User: The target is the osmosensitive K+ channel histidine kinase KdpD from Burkholderia, possibly a single domain: MPEPAAIAQPVATPLRIVVVDDNRDSADTLAVLLQMKGHAPRVAYRADEALALARDFVPHLMLVDLTMPDVDGFTLLYELRAIDALRDTTCVALSGHARASDLARTERAGFDDHLVKPVEMVVLDALLERVAHRIQRTP

The starting nanobody, numbered sequentially along its chain, is: QVQLQESGGGLVQAGGSLRLSCAASGSTSSIDYMGWYRQAPGKQREFVAISVGGKTAYAGSVKGRFTISRDNAKNTVYLQMNSLEPEDTAVYYCNVNTRSGSYWGQGTQVTVSA

Predicted starting complex, target first:
Amino acid sequence: MPEPAAIAQPVATPLRIVVVDDNRDSADTLAVLLQMKGHAPRVAYRADEALALARDFVPHLMLVDLTMPDVDGFTLLYELRAIDALRDTTCVALSGHARASDLARTERAGFDDHLVKPVEMVVLDALLERVAHRIQRTP
Amino acid sequence: QVQLQESGGGLVQAGGSLRLSCAASGSTSSIDYMGWYRQAPGKQREFVAISVGGKTAYAGSVKGRFTISRDNAKNTVYLQMNSLEPEDTAVYYCNVNTRSGSYWGQGTQVTVSA
């Protein structure tokens, strides 16, 4: 798990973020990008690791790859939603494709949003702004 | 679609320097970021350095010794590696992220002898 030595200017609302992806290159790179933006990322490469980490870390945002071996992202979301302490956690699906049926499926499953990999920086920035704004509105 | 050509690897004694290059060609107008990774024998590939939007970040183990830079006119990313140590021995990979996909070079071997 990389920890970059240099962080750009911190954002006004640092977020606790868990990245869940069995592709270690993808997960580690996304964590570095989030760290560069002033956030507090943690990485899990499997769903069981992600669940344990989320219980302790109580993230504001989880970025969850849908296609993982053994336990997929949909099953992980189901388990996360059963944890009361995580009821306010924003859960966003990551996938390689964004067909209309894929977007409908992730919405029906209860994901708050869906991003297509590779995640562009402008798309990531927009998501982070929305999550930060939502948290600032919650007294 | 993006093609990557890496160069600059080789054998060097501890304390020495190498400069790696990775030239991107093809559909390069949508390049989002470029970076370097490495894989030592028997280990997982790990992050080394990234260049995105005029900013850079480094793995803690290389900070202060390695410098990433870009020549946007040539779509080329460089890794200047100074004060090399035997623990830096690895295959170094260029990575380029674009709207259409994430692309990896074939790797270039860097070997640092005591």
């Amino acid at each position: 798990m990389p920890e970059p030595a240099a962080i750009a200017q911190p954002v006004a609302t640092p977020l606790r973020i868990v990245v869940v992806d069995d592709n270690r290159d993808s997960a580690d790179t996304l964590a570095v990008l989030l760290q560069m933006k002033g956030h507090a990322p943690r990485v899990a490469y499997r769903a069981d690791e992600a669940l344990a980490l989320a219980r302790d870390f109580v993230p504001h945002l989880m970025l969850v790859d849908l296609t993982m071996p053994d336990v997929d992202g949909f099953t992980l979301l189901y388990e996360l939603r059963a944890i009361d302490a995580l009821r306010d956690t924003t859960c966003v699906a990551l996938s390689g494709h964004a067909r209309a049926s894929d977007l409908a499926r992730t919405e029906r499953a209860g994901f708050d949003d869906h991003l297509v990999k590779p995640v562009e920086m402008v798309v990531l920035d927009a998501l982070l702004e929305r999550v930060a704004h939502r948290i600032q509105r919650t007294p | 679609q993006v093609q990557l050509q890496e160069s600059g690897g080789g054998l060097v004694q501890a304390g020495g320097s190498l400069r790696l290059s990775c030239a991107a060609s093809g559909s390069t107008s949508s390049i989002d970021y470029m970076g370097w990774y490495r894989q030592a024998p028997g280990k997982q590939r790990e992050f080394v350095a990234i260049s995105v939007g005029g900013k850079t970040a480094y793995a803690g183990s290389v900070k202060g010794r390695f410098t990433i830079s870009r020549d946007n006119a040539k779509n080329t990313v460089y890794l200047q590696m100074n004060s090399l140590e035997p623990e830096d021995t690895a295959v170094y990979y260029c990575n380029v992220n674009t709207r259409s996909g994430s692309y990896w070079g074939q790797g270039t071997q860097v070997t640092v002898s005591a």

How does it sit?

Reply: All structures and changes in binding here are computed predictions, not measurements. The nanobody covers a helical face and an adjoining loop. Its Tyr33, Phe47, Ile50, Val52 and Ala57 meet a largely hydrophobic patch of target Thr29, Val32, Leu33, Met36 and Met121. Binder Asp32 hydrogen-bonds to Met121's backbone, while binder Arg45 and Arg99 form salt bridges with target Asp25 and Glu120, respectively.

User: What does mutating the binder with Tyr33→Ile + Ile50→Tyr + Ala59→Glu do?

Reply: The model finds it far less likely to bind than the start, our baseline. Tyr33 in CDR1 and Ile50 in CDR2 originally meet target Leu33, while Ala59 lacks a steady partner. Exchanging aromatic and branched shapes may spoil that fit, but no reliable pose emerges.

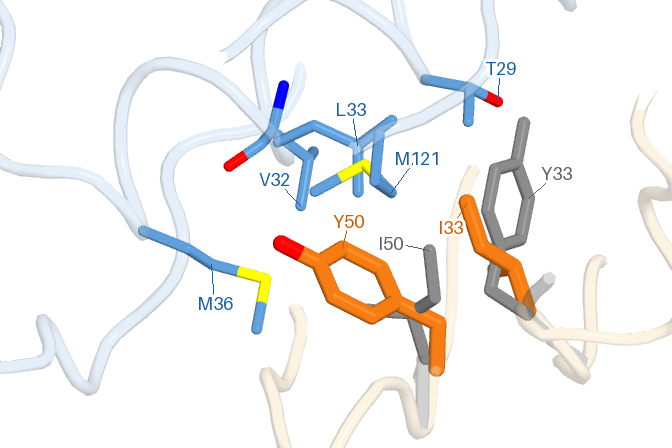
Ile50→Tyr + Tyr33→Ile overlaid near target Thr29, Leu33 and Met36, with old side chains gray, new ones orange and target residues blue. Throughout, dashed lines are the polar contacts of just the one model drawn; the description keeps to bonds found in a majority of the models.

User: And Tyr58→Gln + Arg99→Glu?

Reply: Binding is predicted to be less likely. In CDR3, Arg99's salt bridge to target Glu120 gives way to a glancing contact, plausibly because two acids repel. Neither residue at binder position 58 steadily engages the target.

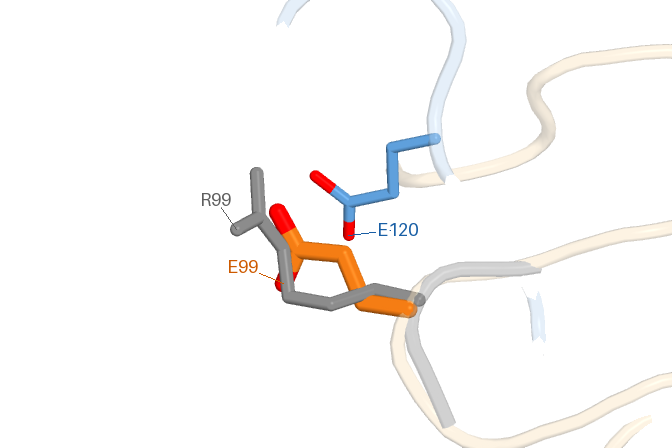
Arg99→Glu beside target Glu120.

User: What about Thr56→Val + Asn97→Lys?

Reply: This design is less likely to bind, by the model. Lys97 rests against target Pro118, which asparagine only brushed, but binder Asp32's hydrogen bond and Val52's packing with target Met121 disappear. Those losses may outweigh the gain. Binder position 56 stays peripheral.

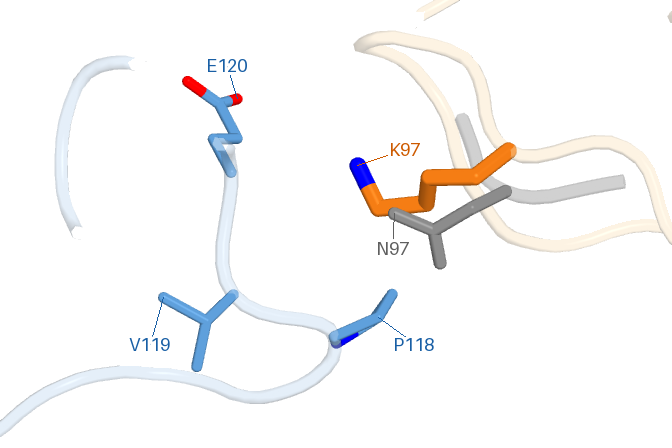
Asn97→Lys near target Pro118, Val119 and Glu120.

User: How does Val52→Tyr + Asn97→Gln fare?

Reply: The model makes it more likely to bind, and it becomes the baseline. In CDR2, valine touched target Met36 and Met121; the longer tyrosine reaches Leu33, Lys37 and Met121, hydrogen-bonding to Lys37. Gln97, one carbon longer than asparagine, meets target Pro118 and hydrogen-bonds to Val119's backbone. Extra reach may help at either site.

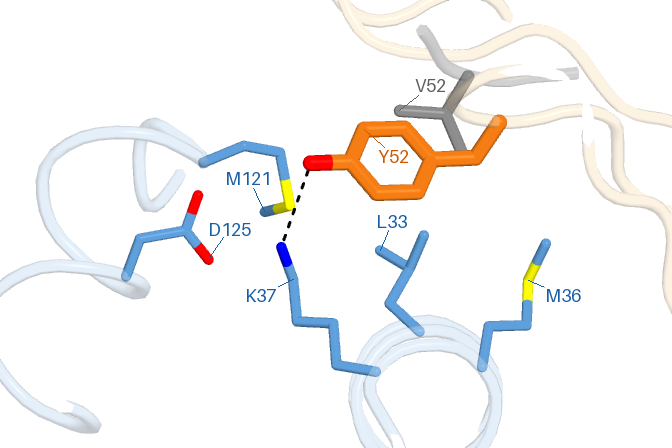
Val52→Tyr among target Leu33, Met36, Lys37 and Met121.

User: And Asp32→Ser + Tyr33→Phe + Gly101→His?

Reply: Predicted binding becomes far less likely. In the baseline, Asp32 lies against target Met121, Tyr33 against target Thr29 and Leu33, and Gly101 skims target Pro118. The variant cannot be placed confidently, leaving the cause open.

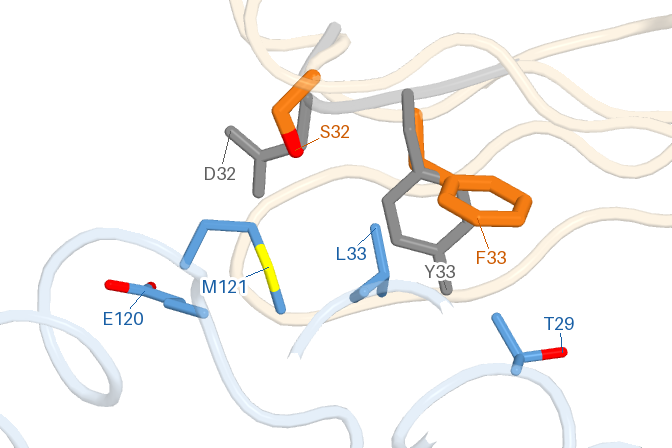
Tyr33→Phe + Asp32→Ser overlaid near target Thr29, Leu33 and Met121.

User: What about just Asp32→Ser + Gly101→His?

Reply: It is also far less likely to bind, by the model. The nanobody repositions, Ser32 loses aspartate's contact with target Met121, and His101 grazes target Val122. Keeping binder Tyr33 does not rescue this pair.

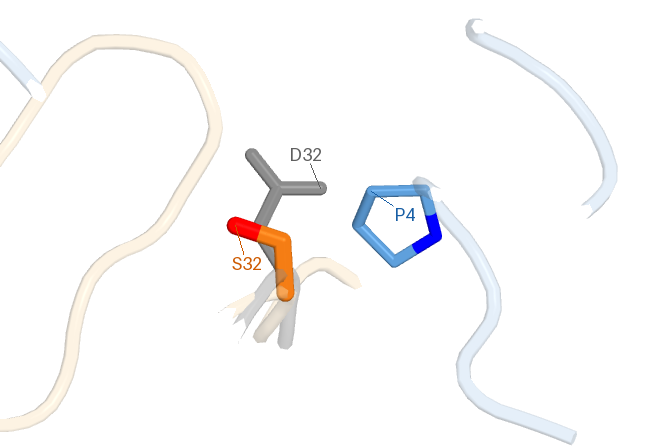
Asp32→Ser in an overlay with target Pro4.

User: What happens with Arg99→His + Gly101→Trp + Ser102→Met?

Reply: The model rates binding less likely. His99 still meets target Glu120, and the bulkier CDR3 residues only skim target Pro118, as before. Binder Tyr52 loses its packing against target Lys37, so these mutations may disturb the fit without adding useful contact.

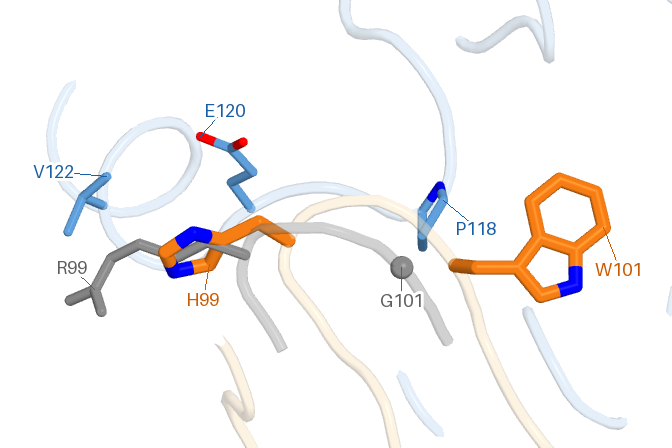
Arg99→His + Gly101→Trp near target Pro118, Glu120 and Val122.

User: And Tyr52→Phe + Lys55→Leu?

Reply: This pair is predicted to be far less likely to bind, with no dependable pose. Phenylalanine lacks tyrosine's hydroxyl, so the hydrogen bond to target Lys37 is a plausible casualty. Binder Lys55 only brushed target Met36, but removing its charge could also matter.

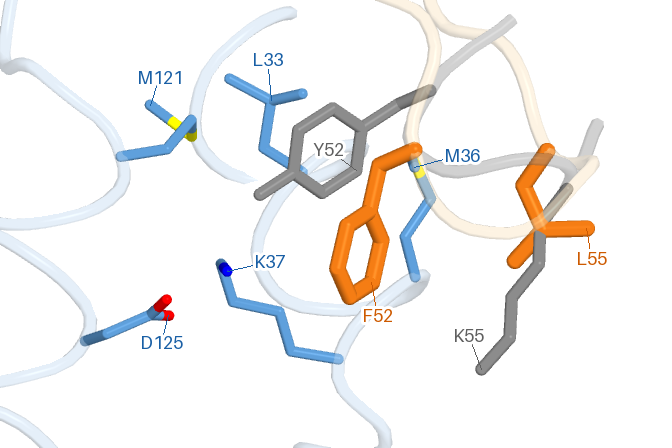
Tyr52→Phe + Lys55→Leu with target Leu33, Met36, Lys37 and Met121.

User: What about Tyr33→Phe + Thr98→Ile + Gly101→His?

Reply: By the model it is more likely to bind, and all three mutations join the baseline. Phe33 keeps tyrosine's contacts with target Thr29 and Leu33 and adds Met121; a plain ring may suit these mostly nonpolar neighbours. Binder position 98 still lacks steady contact and 101 only grazes target Pro118, though no mutation is isolated. Since Phe33 and His101 are tolerated here, Asp32→Ser becomes the likelier cause of their earlier poor showing.

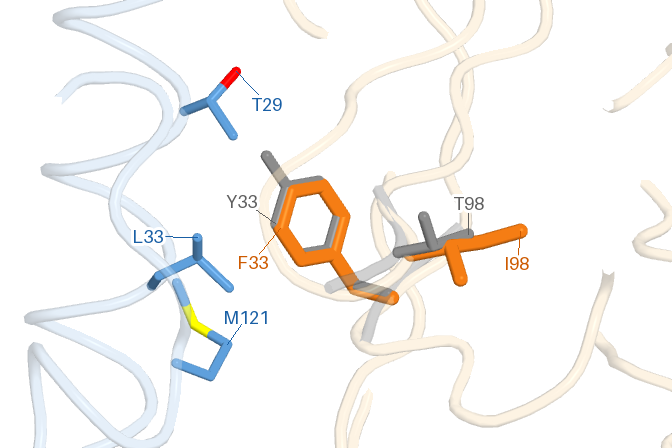
Tyr33→Phe + Thr98→Ile with target Thr29, Leu33 and Met121.

User: How does Lys55→Ile + Thr56→Ile fare?

Reply: Binding is far less likely in the prediction, which yields no trustworthy pose. Both original CDR2 residues merely skim target Met36, so contacts do not explain the drop. The loop may need polar residues there.

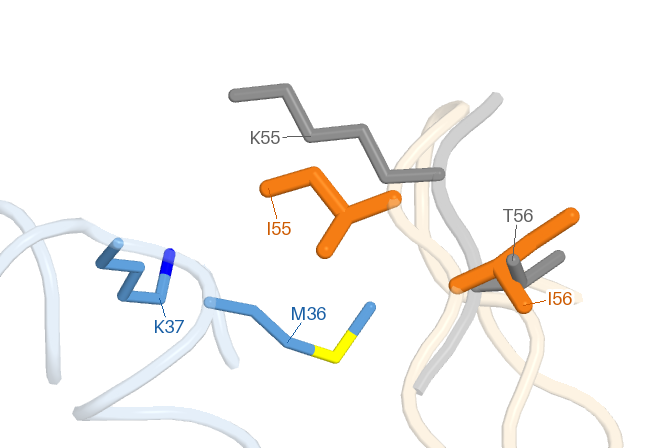
Lys55→Ile + Thr56→Ile overlaid near target Met36 and Lys37.

User: And Asp32→Val + Tyr52→Val?

Reply: The model judges it far less likely to bind. The hydrogen bonds to target Met121 and Lys37 vanish as the nanobody moves: binder Val32 meets target Tyr45, and binder Val52 meets target Asp28 and Val32. Valine's side chain cannot hydrogen-bond, which may leave the original pose unanchored.

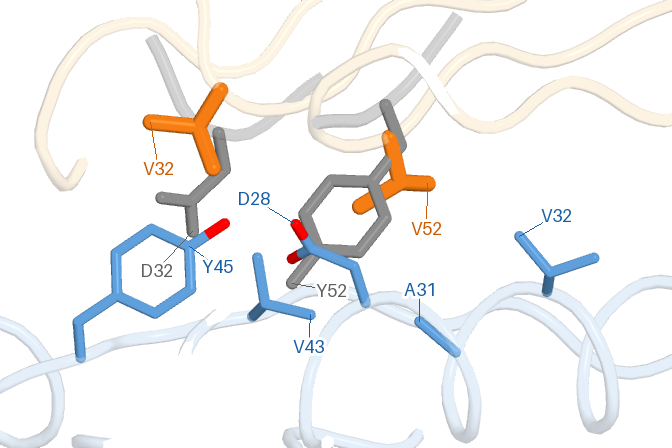
Tyr52→Val + Asp32→Val overlaid near target Asp28, Val32 and Tyr45.

User: What does Asp32→Tyr + Lys55→Leu do?

Reply: It leaves the nanobody far less likely to bind, by the model. Former contacts with target Met121 and Met36 give way to another site, where binder Tyr32 meets target Arg108 and Ala109, and Leu55 brushes target Arg105. A large ring may not fit where aspartate approached the backbone.

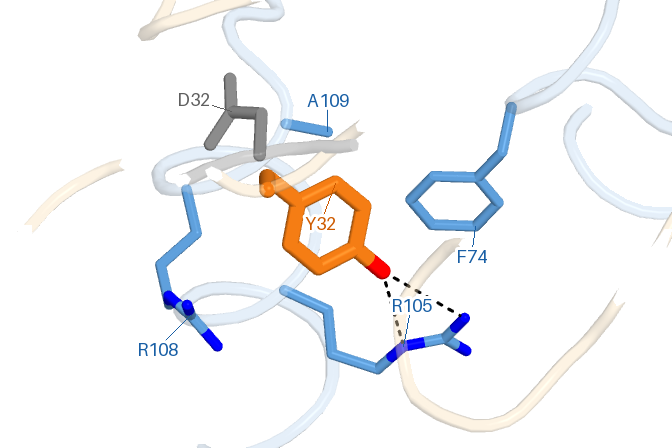
Asp32→Tyr overlaid near target Arg105, Arg108 and Ala109.

User: And Phe33→Leu + Gln97→Arg + Arg99→Lys?

Reply: Modelled binding is far less likely. Of phenylalanine's partners, the smaller leucine keeps only target Leu33. Arg97 loses the bond to target Val119's backbone, and Lys99 leaves target Glu120. The hydrogen bonds from binder Asp32 and Tyr52 also go. New packing of Ile50 on target Val32 and Ser100 on target Pro118 apparently cannot compensate.

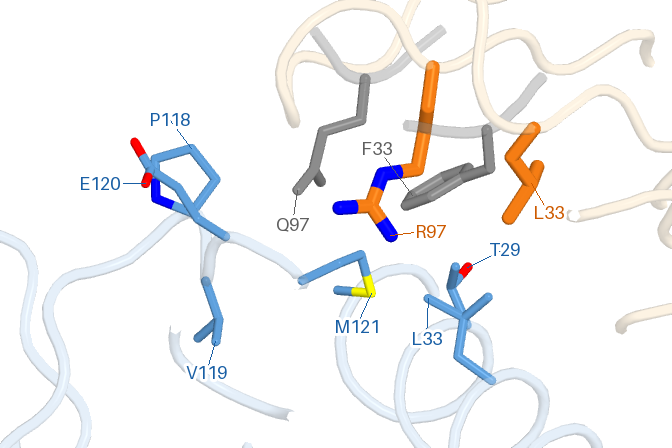
Gln97→Arg + Phe33→Leu near target Leu33, Pro118, Val119 and Met121.

User: What about Arg99→Lys + Ser100→Ala?

Reply: It is about as likely to bind, by the model, so the baseline stays. Lys99 only grazes target Glu120, where arginine packed, while Ala100 settles against it more fully than serine did. The two shifts may cancel.

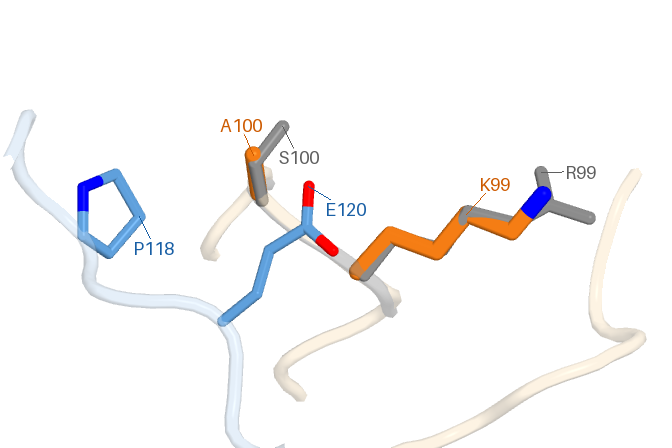
Ser100→Ala + Arg99→Lys beside target Pro118 and Glu120.

User: And Tyr52→Trp + Thr56→Tyr?

Reply: The prediction makes binding far less likely and offers no reliable placement. Tryptophan may be too broad for tyrosine's space among target Leu33, Met36, Lys37 and Met121. Added bulk at binder position 56, previously just touching Met36, could also interfere.

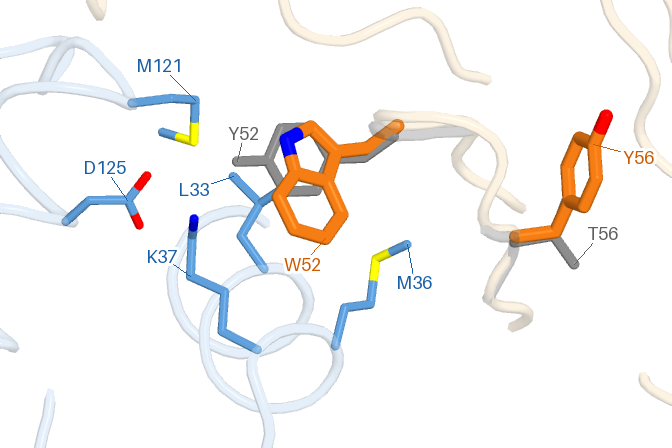
Tyr52→Trp + Thr56→Tyr overlaid near target Leu33, Met36, Lys37 and Met121.

User: Which design comes out best, and what does this target want?

Reply: The best carries Tyr33→Phe + Val52→Tyr + Asn97→Gln + Thr98→Ile + Gly101→His. The model places it confidently and finds it far more likely to bind than the start: QVQLQESGGGLVQAGGSLRLSCAASGSTSSIDFMGWYRQAPGKQREFVAISYGGKTAYAGSVKGRFTISRDNAKNTVYLQMNSLEPEDTAVYYCNVQIRSHSYWGQGTQVTVSA

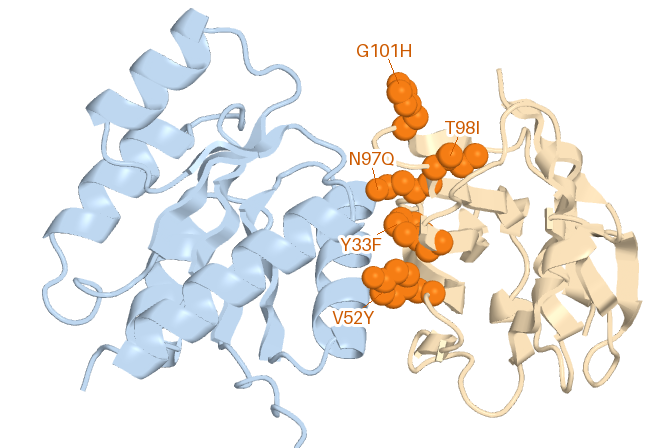
The final complex, with the target pale blue, the binder pale orange and side chains differing from the start as orange spheres.

The predictions favor a hydrophobic centre held by hydrogen bonds. Binder Phe33, Phe47, Ile50 and Tyr52 supply aromatic or branched side chains for target Val32, Leu33, Met36 and Met121. Tyr52 also bonds to target Lys37, while the binder's short, polar Asp32 and longer amide Gln97 engage the target backbone at Met121 and Val119. Framework Tyr37 and Arg45, never varied, provide a hydrogen bond to target Thr29 and a salt bridge to Asp25.

Binder position 99 appears to prefer a basic residue to an acid beside target Glu120. The predictions disfavor designs that replace binder Asp32 or Tyr52, lose the ring at 33, put a positive charge at 97, or make 55 and 56 hydrophobic. Because mutations always come in groups here, each single-position preference remains an inference.